# A minibinder against Clostridioides mangenotii glyoxalase

A tryptophan on a helix marked one end of this site on the target, the glyoxalase of Clostridioides mangenotii. Beyond it lay two phenylalanines, a stretch of accessible backbone and a loop aspartate.

Target sequence: MKFSGSLISVKDINVSRTFYEDLFGLKVGFDFGINIGFDCGLSLQQDFDWLVGLNKEEIKYKTNNFELYFETEDLEGFIDRLKNYPDITILHDVKSYDWGQRVVRFYDLDWHIIEVGESMASIVRRFLKQGLSIQETADRSQHSIEFVKSCIE

Starting minibinder, 71 residues: SKNMTLEELEEYIEKTAKQLEYAAKGLEKLIEKLKKSDDPERNERMLSMAMRIFNIFKEKLEEAIEEYENQ

In silico complex, binder last:
């Protein structure tokens, strides 16, 4: 079995394409009008009911039953870009997990939950910059000493 | 599995044919982009994904035409 991507229902393909390109830096792989595939494997479908053979009223929004997960090397920069979308609904503000990862969750334009978190390497680098030893960073981040050393570059 | 009127089916066919036409144009543009790319593994994956979606649009049109002809 190979996971080859996901397809999400959008109301306006052109607005959603711009949203994902500008906010996440995604690159369009192919553009079939009402279906757009990004290089990463995420795809957008306008008229999802037509594609899958459902009635329009069967397409539900804000189901709160899945998420898209992205990692960034610059969470502060992402949050600043997110401010350019004042109509976006924040699910929760920045929260920290026990391993030091900071994340934010919000809804996209079609009410899909998106989680954006710091990459594991960026978490490790932040602890090292704060003065933690390699061993302290490994313990705090819940990663191996080998992984922590790999991030020192 | 939809019980469309003849008029609704004709509109559905027309919309579906337009989407397939646009997908064909998008596929041509993709092929042009892939000719300039130096990453054959990525090119193969992208073409495979795009061809799959194109064939789905094509099958929808074929099924709709078959339904129209059977009325």
């Amino acid at each position: 079995m190979k996971f080859s991507g996901s397809l999400i229902s959008v109301k306006d393909i052109n607005v959603s394409r711009t949203f994902y390109e500008d906010l996440f830096g995604l690159k369009v792989g192919f553009d079939f009008g009402i279906n757009i595939g990004f290089d990463c494997g995420l795809s957008l479908q306008q008229d999802f009911d037509w594609l899958v053979g459902l009635n329009k009223e069967e397409i539900k929004y804000k189901t709160n039953n899945f998420e898209l997960y992205f990692e960034t090397e610059d969470l502060e920069g992402f949050i600043d870009r997110l401010k350019n979308y004042p109509d976006i609904t924040i699910l929760h503000d920045v929260k920290s997990y026990d391993w030091g990862q900071r994340v934010v969750r919000f809804y996209d334009l079609d009410w899909h939950i998106i989680e954006v978190g710091e990459s594991m390497a960026s978490i490790v680098r932040r602890f090292l910059k704060q003065g933690l030893s390699i061993q302290e960073t490994a313990d705090r981040s819940q990663h191996s000493i080998e992984f922590v050393k790999s991030c020192i570059e | 599995s939809k019980n469309m009127t003849l008029e609704e089916l004709e509109e559905y066919i027309e919309k579906t044919a337009k989407q397939l036409e646009y997908a064909a144009k998008g596929l041509e543009k993709l092929i042009e982009k892939l000719k300039k790319s130096d990453d054959p593994e990525r090119n193969e994956r992208m073409l495979s994904m795009a061809m799959r979606i194109f064939n789905i649009f094509k099958e929808k049109l074929e099924e709709a035409i078959e339904e129209y002809e059977n009325q």

Every structure and outcome here was computed, and none was measured at the bench. A script chose the edits and applied them to the template, the best design so far. At the outset, binder Tyr12, Lys15, Thr16 and Gln19 on helix 1 joined Phe57 and Lys60 on helix 2 around target Trp50, while binder Ala23, Leu27, Ala50 and Ile53 covered target Phe32.

## Around the target's phenylalanines and Asp39

The first variant had tyrosine in place of Leu30 on helix 1 and leucine in place of Phe54 on helix 2. Leu30 had grazed target Gly29 and Phe30, and Phe54 target Phe32. What the pair produced was essentially unaltered predicted binding, so the template stood. Tyr30 settled against both neighbors, while Leu54 stayed marginal. Elsewhere, the hydrogen bond to target Trp50 passed from binder Thr16 to Tyr12, and Lys15 lost its salt bridge to target Asp47, so gains and losses may have canceled.

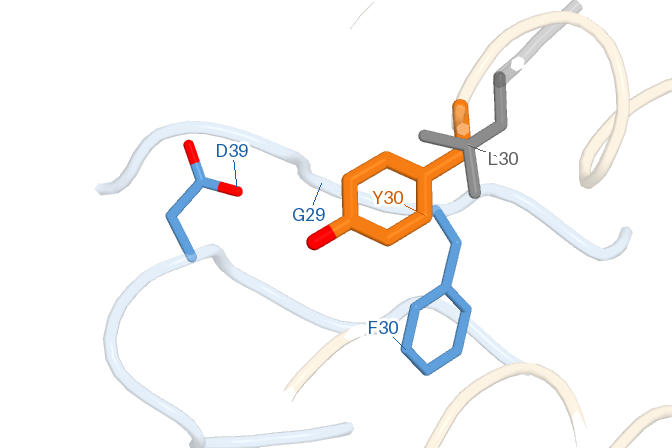
Tyrosine (orange) in place of Leu30 (gray), with target Gly29, Phe30 and Asp39 in blue. Here and below, any dashes link polar atoms that lie close in one sampled model; the text counts only contacts that most of the models share.

Next came asparagine in place of Tyr22 on helix 1 and valine in place of Phe54. Both rings had brushed target Phe32, and Tyr22 also Asp31 and Gly33. The computed verdict was neutral, and neither edit was kept. Asn22 still skimmed target Phe32, and Val54 packed against it as binder Leu27 let go, perhaps trading one nonpolar contact for another.

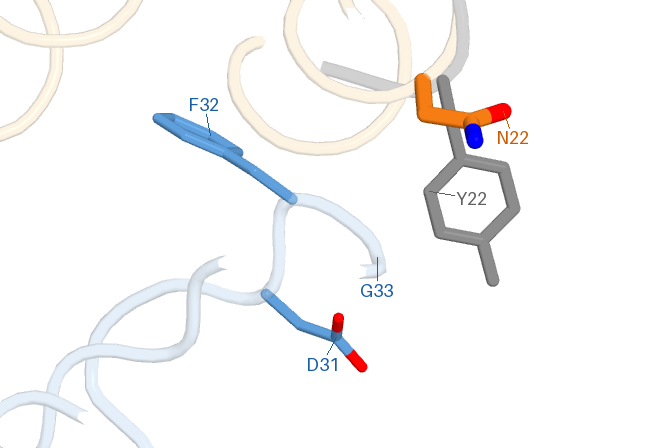
Asparagine in place of Tyr22, with target Asp31, Phe32 and Gly33.

Another variant carried arginine in place of Lys2, a loop residue just reaching target Asn55, and valine in place of Arg42, a helix 2 residue salt-bridged to target Asp39. Predicted affinity stayed about the same, leaving the template unchanged. Arg2 found no lasting partner, and Val42 rested against target Asp39. The salt bridge seemed dispensable, as ion pairs competing with water often are.

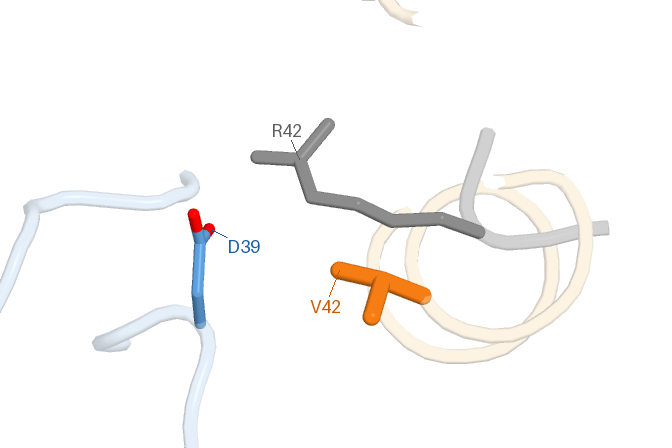
Valine in place of Arg42, with target Asp39.

Arginine in place of Leu30 was paired with valine in place of Ile53 on helix 2. Leu30 had skimmed target Gly29 and Phe30, and Ile53 had pressed against target Phe30, Phe32 and Asn35. The combination was unfavorable for predicted binding and was dropped. Arg30 hydrogen-bonded to the backbone of target Gly29, while binder Lys33 lost its bond to target Val28. Val53 kept the same partners but, being a carbon smaller, may have filled the space less well.

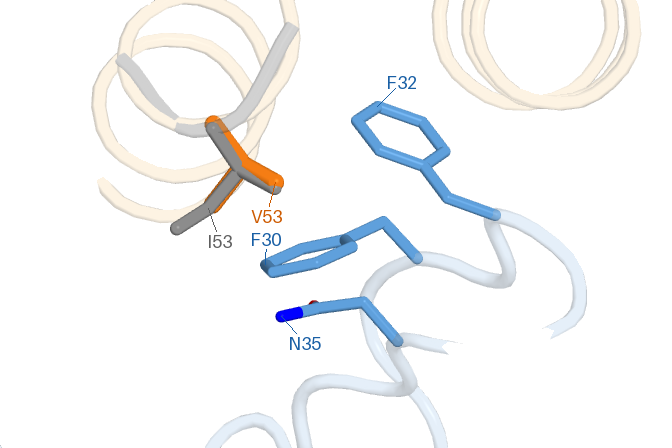
Valine in place of Ile53, with target Phe30, Phe32 and Asn35.

## From target Trp50 to Phe32

Phenylalanine in place of Tyr12, which lay against target Trp50, came with tyrosine in place of Phe54, at the fringe of target Phe32. These edits produced about the same modeled binding and were not retained. Both new rings kept the old contacts, suggesting that a hydroxyl mattered little at either position.

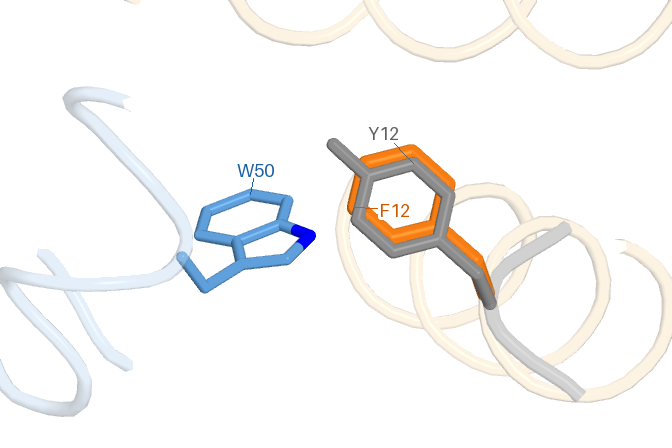
Phenylalanine in place of Tyr12, with target Trp50.

The following variant had serine in place of Thr16 and leucine in place of Arg42. Thr16 had both packed and hydrogen-bonded with target Trp50, and Arg42 had paired with target Asp39. The verdict was a predicted gain, and this became the template. Ser16 kept the hydrogen bond without the packing, Leu42 only grazed target Asp39, and binder Lys60 lost its backbone bond to target Leu51. The contacts did not explain the improvement.

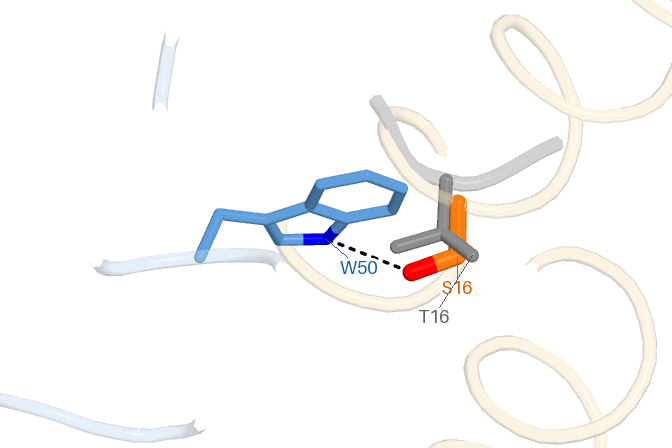
Serine in place of Thr16, with target Trp50.

On helix 1, leucine in place of Tyr22 accompanied glycine in place of Ala23. Tyr22 had touched target Phe32 lightly, and Ala23 more firmly. Predicted affinity went down, and the edits were discarded. Leu22 merely skimmed target Asp31, Phe32 and Gly33, and Gly23 scarcely reached Phe32. Glycine removes a methyl group and tends to loosen helices, either of which could have contributed.

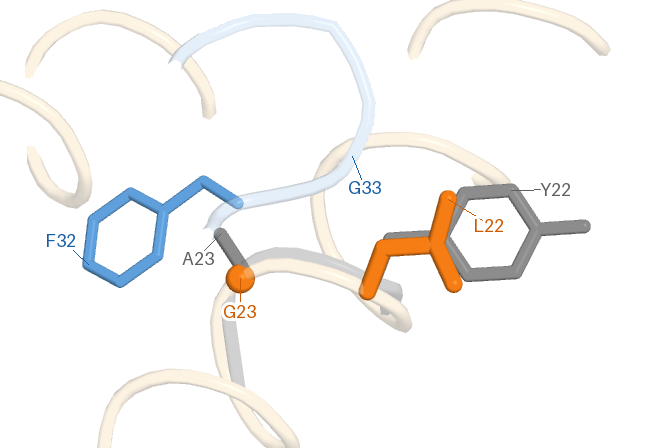
Leucine in place of Tyr22 and glycine in place of Ala23, with target Phe32 and Gly33.

## The target's Asp39 loop and Phe30 strand

Asparagine in place of Lys33 on helix 1 was tried with valine in place of Arg45 on helix 2. The old residues had hydrogen-bonded to the target backbone at Val28 and Asp39, respectively. The pair was unfavorable for computed binding and was set aside. Neither replacement held a steady contact, probably because the shorter side chains could not span the gap.

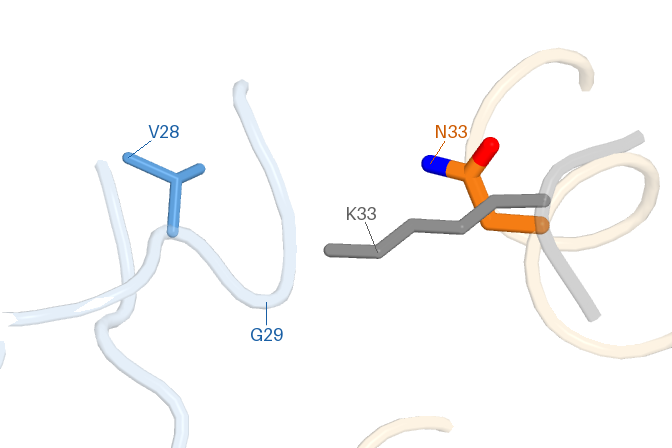
Asparagine in place of Lys33, with target Val28 and Gly29.

Helix 2 then received arginine in place of Met46 and glutamine in place of Ala50. Met46 had lain against target Gly29 and Asp39, and Ala50 against target Phe30 and Phe32. What this produced was far weaker predicted binding, and the template stood. The binder could not be placed reliably, so its new contacts were unknown. Larger polar groups may have crowded a close, mostly nonpolar fit.

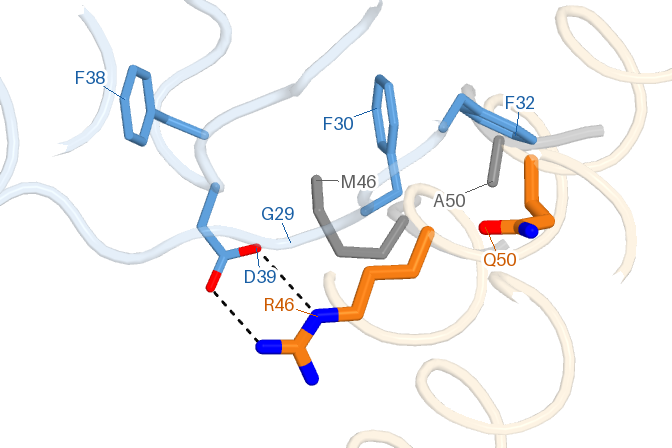
Arginine in place of Met46 and glutamine in place of Ala50, with target Gly29, Phe30, Phe32 and Asp39.

Isoleucine in place of Lys33 and tyrosine in place of Arg45 revisited the residues bonded to the backbone of target Val28 and Asp39. The modeled verdict was neutral, and neither was adopted. Ile33 had no stable partner, but Tyr45 hydrogen-bonded to the backbone of target Ser4 and lay against target Gly41, while binder Met46 reached target Phe30. A backbone bond from position 45 may have supplied what the asparagine and valine variant lacked.

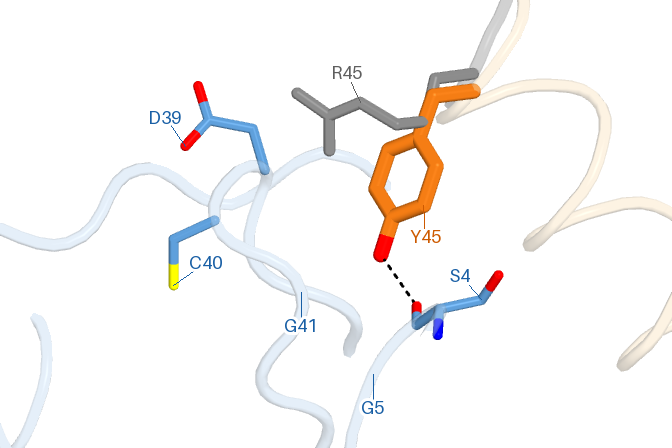
Tyrosine in place of Arg45, with target Ser4, Asp39 and Gly41.

Arginine in place of Lys15 came with isoleucine in place of Arg45. Lys15 had leaned on target Asp47 and Trp50, forming a salt bridge with the former, and Arg45 had bonded to the backbone of target Asp39. Predicted affinity fell, so the template was retained. Arg15 kept the bridge and the tryptophan contact but sat near the positive charge of target Lys56, and Ile45 lost steady contact. Repulsion, the missing backbone bond or both could have been responsible.

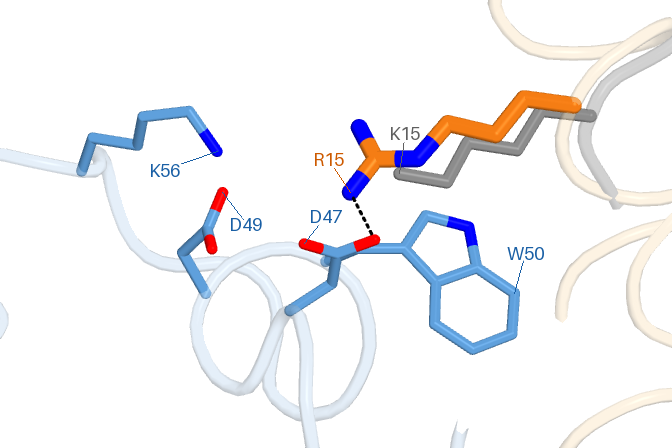
Arginine in place of Lys15, with target Asp47, Trp50 and Lys56.

One variant combined glutamine in place of Met46, which covered target Gly29 and Asp39, with serine in place of Phe57, which covered target Trp50 and Leu51. This was strongly unfavorable for predicted binding and went no further. No dependable arrangement of the complex emerged. Making both residues polar plausibly weakened hydrophobic packing at both ends of the site.

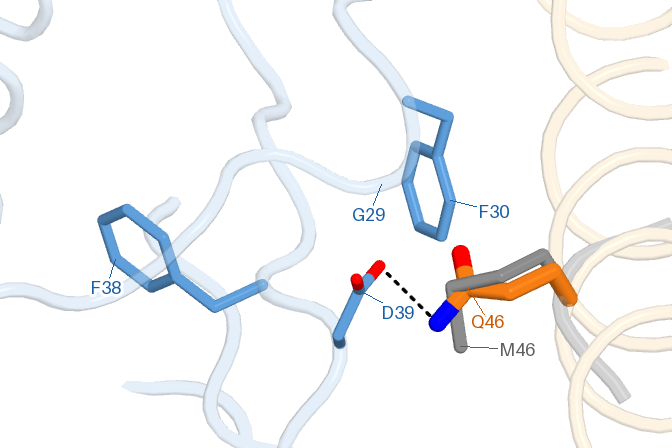
Glutamine in place of Met46, with target Gly29, Phe30, Phe38 and Asp39.

Valine in place of Ala50 and valine in place of Ile53 altered two residues seated on target Phe30 and Phe32, with Ile53 also meeting target Asn35. They produced much weaker computed binding and were rejected. The binder's position was too uncertain to assign contacts. A branched side chain may have been too bulky at 50 while valine was too short at 53, and valine also suits helices poorly.

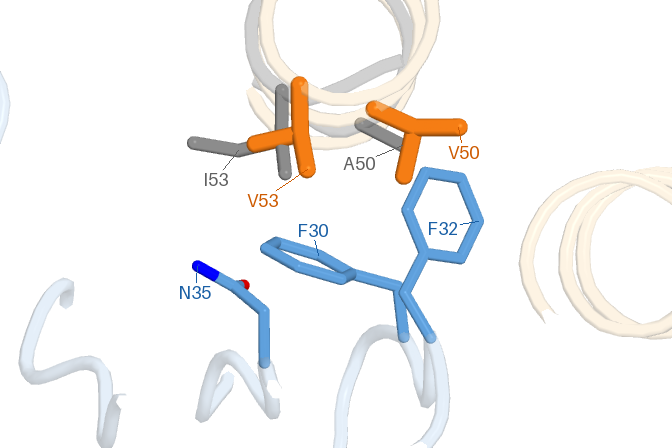
Valine in place of both Ala50 and Ile53, with target Phe30, Phe32 and Asn35.

Valine in place of Leu30 was combined with valine in place of Met49 on helix 2. Both old residues had made glancing contacts, Leu30 with target Gly29 and Phe30, and Met49 with target Ser4, Phe30, Gly41 and Ser43. The verdict was a large predicted loss, and the template stood. No trustworthy binding geometry was found. Such light contacts hardly explained the size of the loss, though valine's short reach and low helix preference may have contributed.

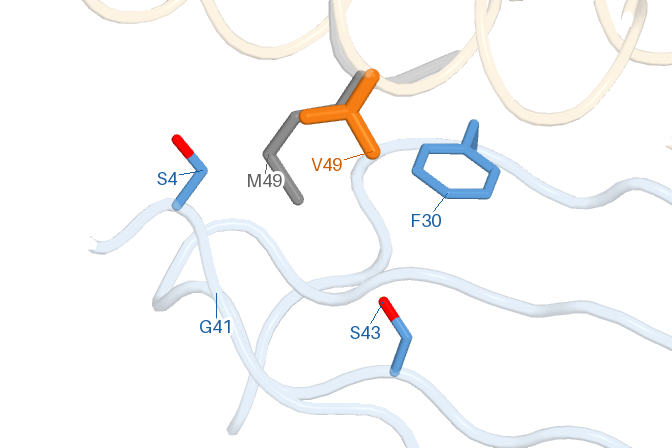
Valine in place of Met49, with target Ser4, Phe30, Gly41 and Ser43.

## The target's Trp50 helix and the rim of the site

Phenylalanine in place of Tyr12 returned, now with tyrosine in place of Gln19. Both old residues had rested on target Trp50, and Gln19 also on target Ile34. Predicted affinity went up, and both edits entered the template. Those contacts persisted, Tyr19 added packing and a hydrogen bond with target Asp47, and binder Leu30 closed onto target Phe30. Tyr19, a broad ring with a polar tip, seemed the likelier contributor given the earlier neutral variant containing Phe12, but it was never tested alone.

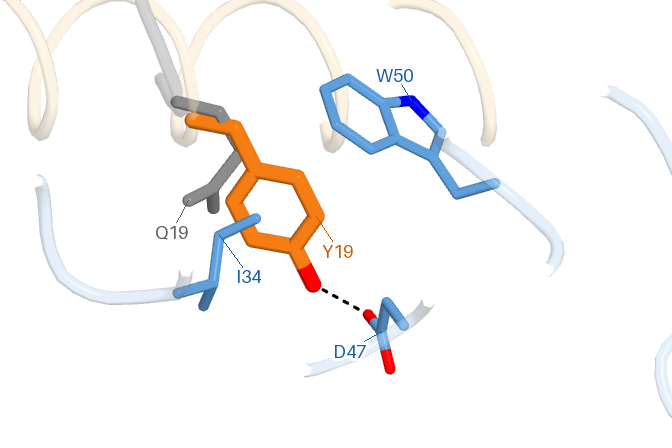
Tyrosine in place of Gln19, with target Ile34, Asp47 and Trp50.

Leucine in place of Lys15 was tested with valine in place of Leu30. In this template, Lys15 lay against target Trp50 and Leu30 against target Phe30. The edits were unfavorable for modeled binding and were left behind. Leu15 made no lasting contact, whereas Val30 still met target Phe30. Lysine's long chain may have helped cover the tryptophan, although valine at 30 could also have carried a cost.

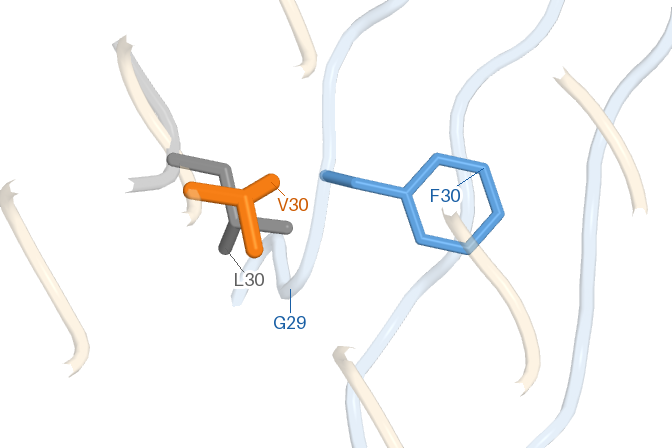
Valine in place of Leu30, with target Gly29 and Phe30.

Leucine in place of Met46 came with isoleucine in place of Lys60. Met46 had contacted target Gly29 and Asp39, while Lys60 had lain across target Trp50 and Leu51 and bonded to the tryptophan's backbone. What they produced was tighter predicted binding, and the variant became the template. Leu46 kept the Gly29 contact, Ile60 kept the packing without the hydrogen bond, and binder Lys33 gained a backbone bond to target Gly29. Compact nonpolar side chains may have been cheaper to bury and immobilize.

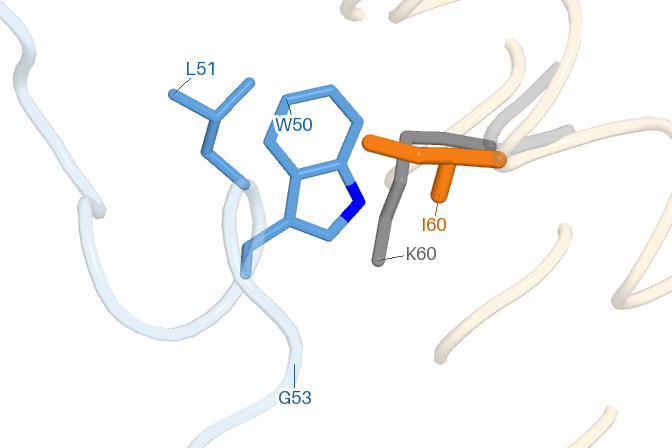
Isoleucine in place of Lys60, with target Trp50, Leu51 and Gly53.

Tryptophan in place of Tyr22, which grazed target Phe32 and Gly33, was paired with alanine in place of Glu66, a helix 2 residue with no regular target partner. The computed verdict was neutral, and the template stayed. Trp22 only brushed target Phe32 and Ile34, and Ala66 remained out of contact, suggesting that both positions were peripheral.

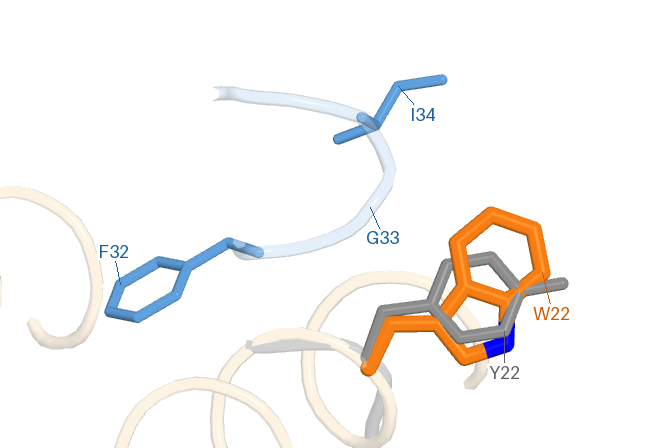
Tryptophan in place of Tyr22, with target Phe32, Gly33 and Ile34.

## The whole interface

The best design overall carried Phe12, Ser16, Tyr19, Leu42, Leu46 and Ile60. It was predicted to bind far better than the starting design, with a confidently modeled interface.

Final sequence: SKNMTLEELEEFIEKSAKYLEYAAKGLEKLIEKLKKSDDPELNERLLSMAMRIFNIFKEILEEAIEEYENQ

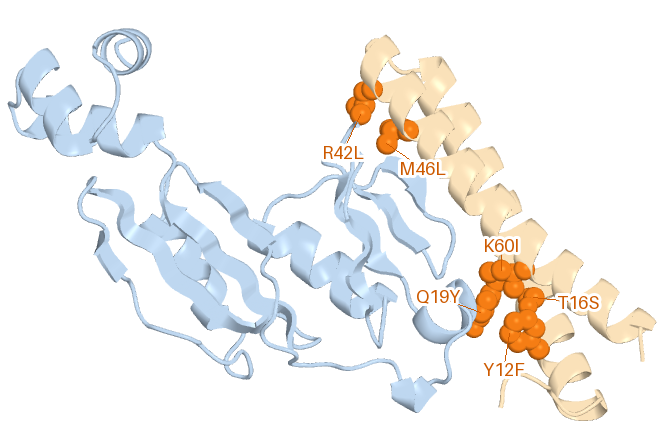
The final complex, with the target pale blue, the binder pale orange and side chains that differ from the start as orange spheres.

The predictions favored a largely nonpolar cover for target Trp50 and Leu51: aromatic rings at binder positions 12, 19 and 57 and an aliphatic residue at 60. Hydroxyls at 16 and 19 supplied hydrogen bonds to target Trp50 and Asp47, and binder Lys15 was best left in place. Over target Gly29, Phe30 and Phe32, they favored alanine at binder positions 23 and 50, surrounded by longer hydrophobic residues at 27, 30, 46, 49 and 53. Position 45 appeared to need a side chain able to hydrogen-bond to the target backbone, whereas 42 needed no charge.

Because edits came in pairs, these individual preferences remained inferences. The predictions argued against polar replacements at binder positions 46 and 57, added bulk at 50, glycine at 23, short nonpolar residues at 45, and valine at 30, 49 or 53.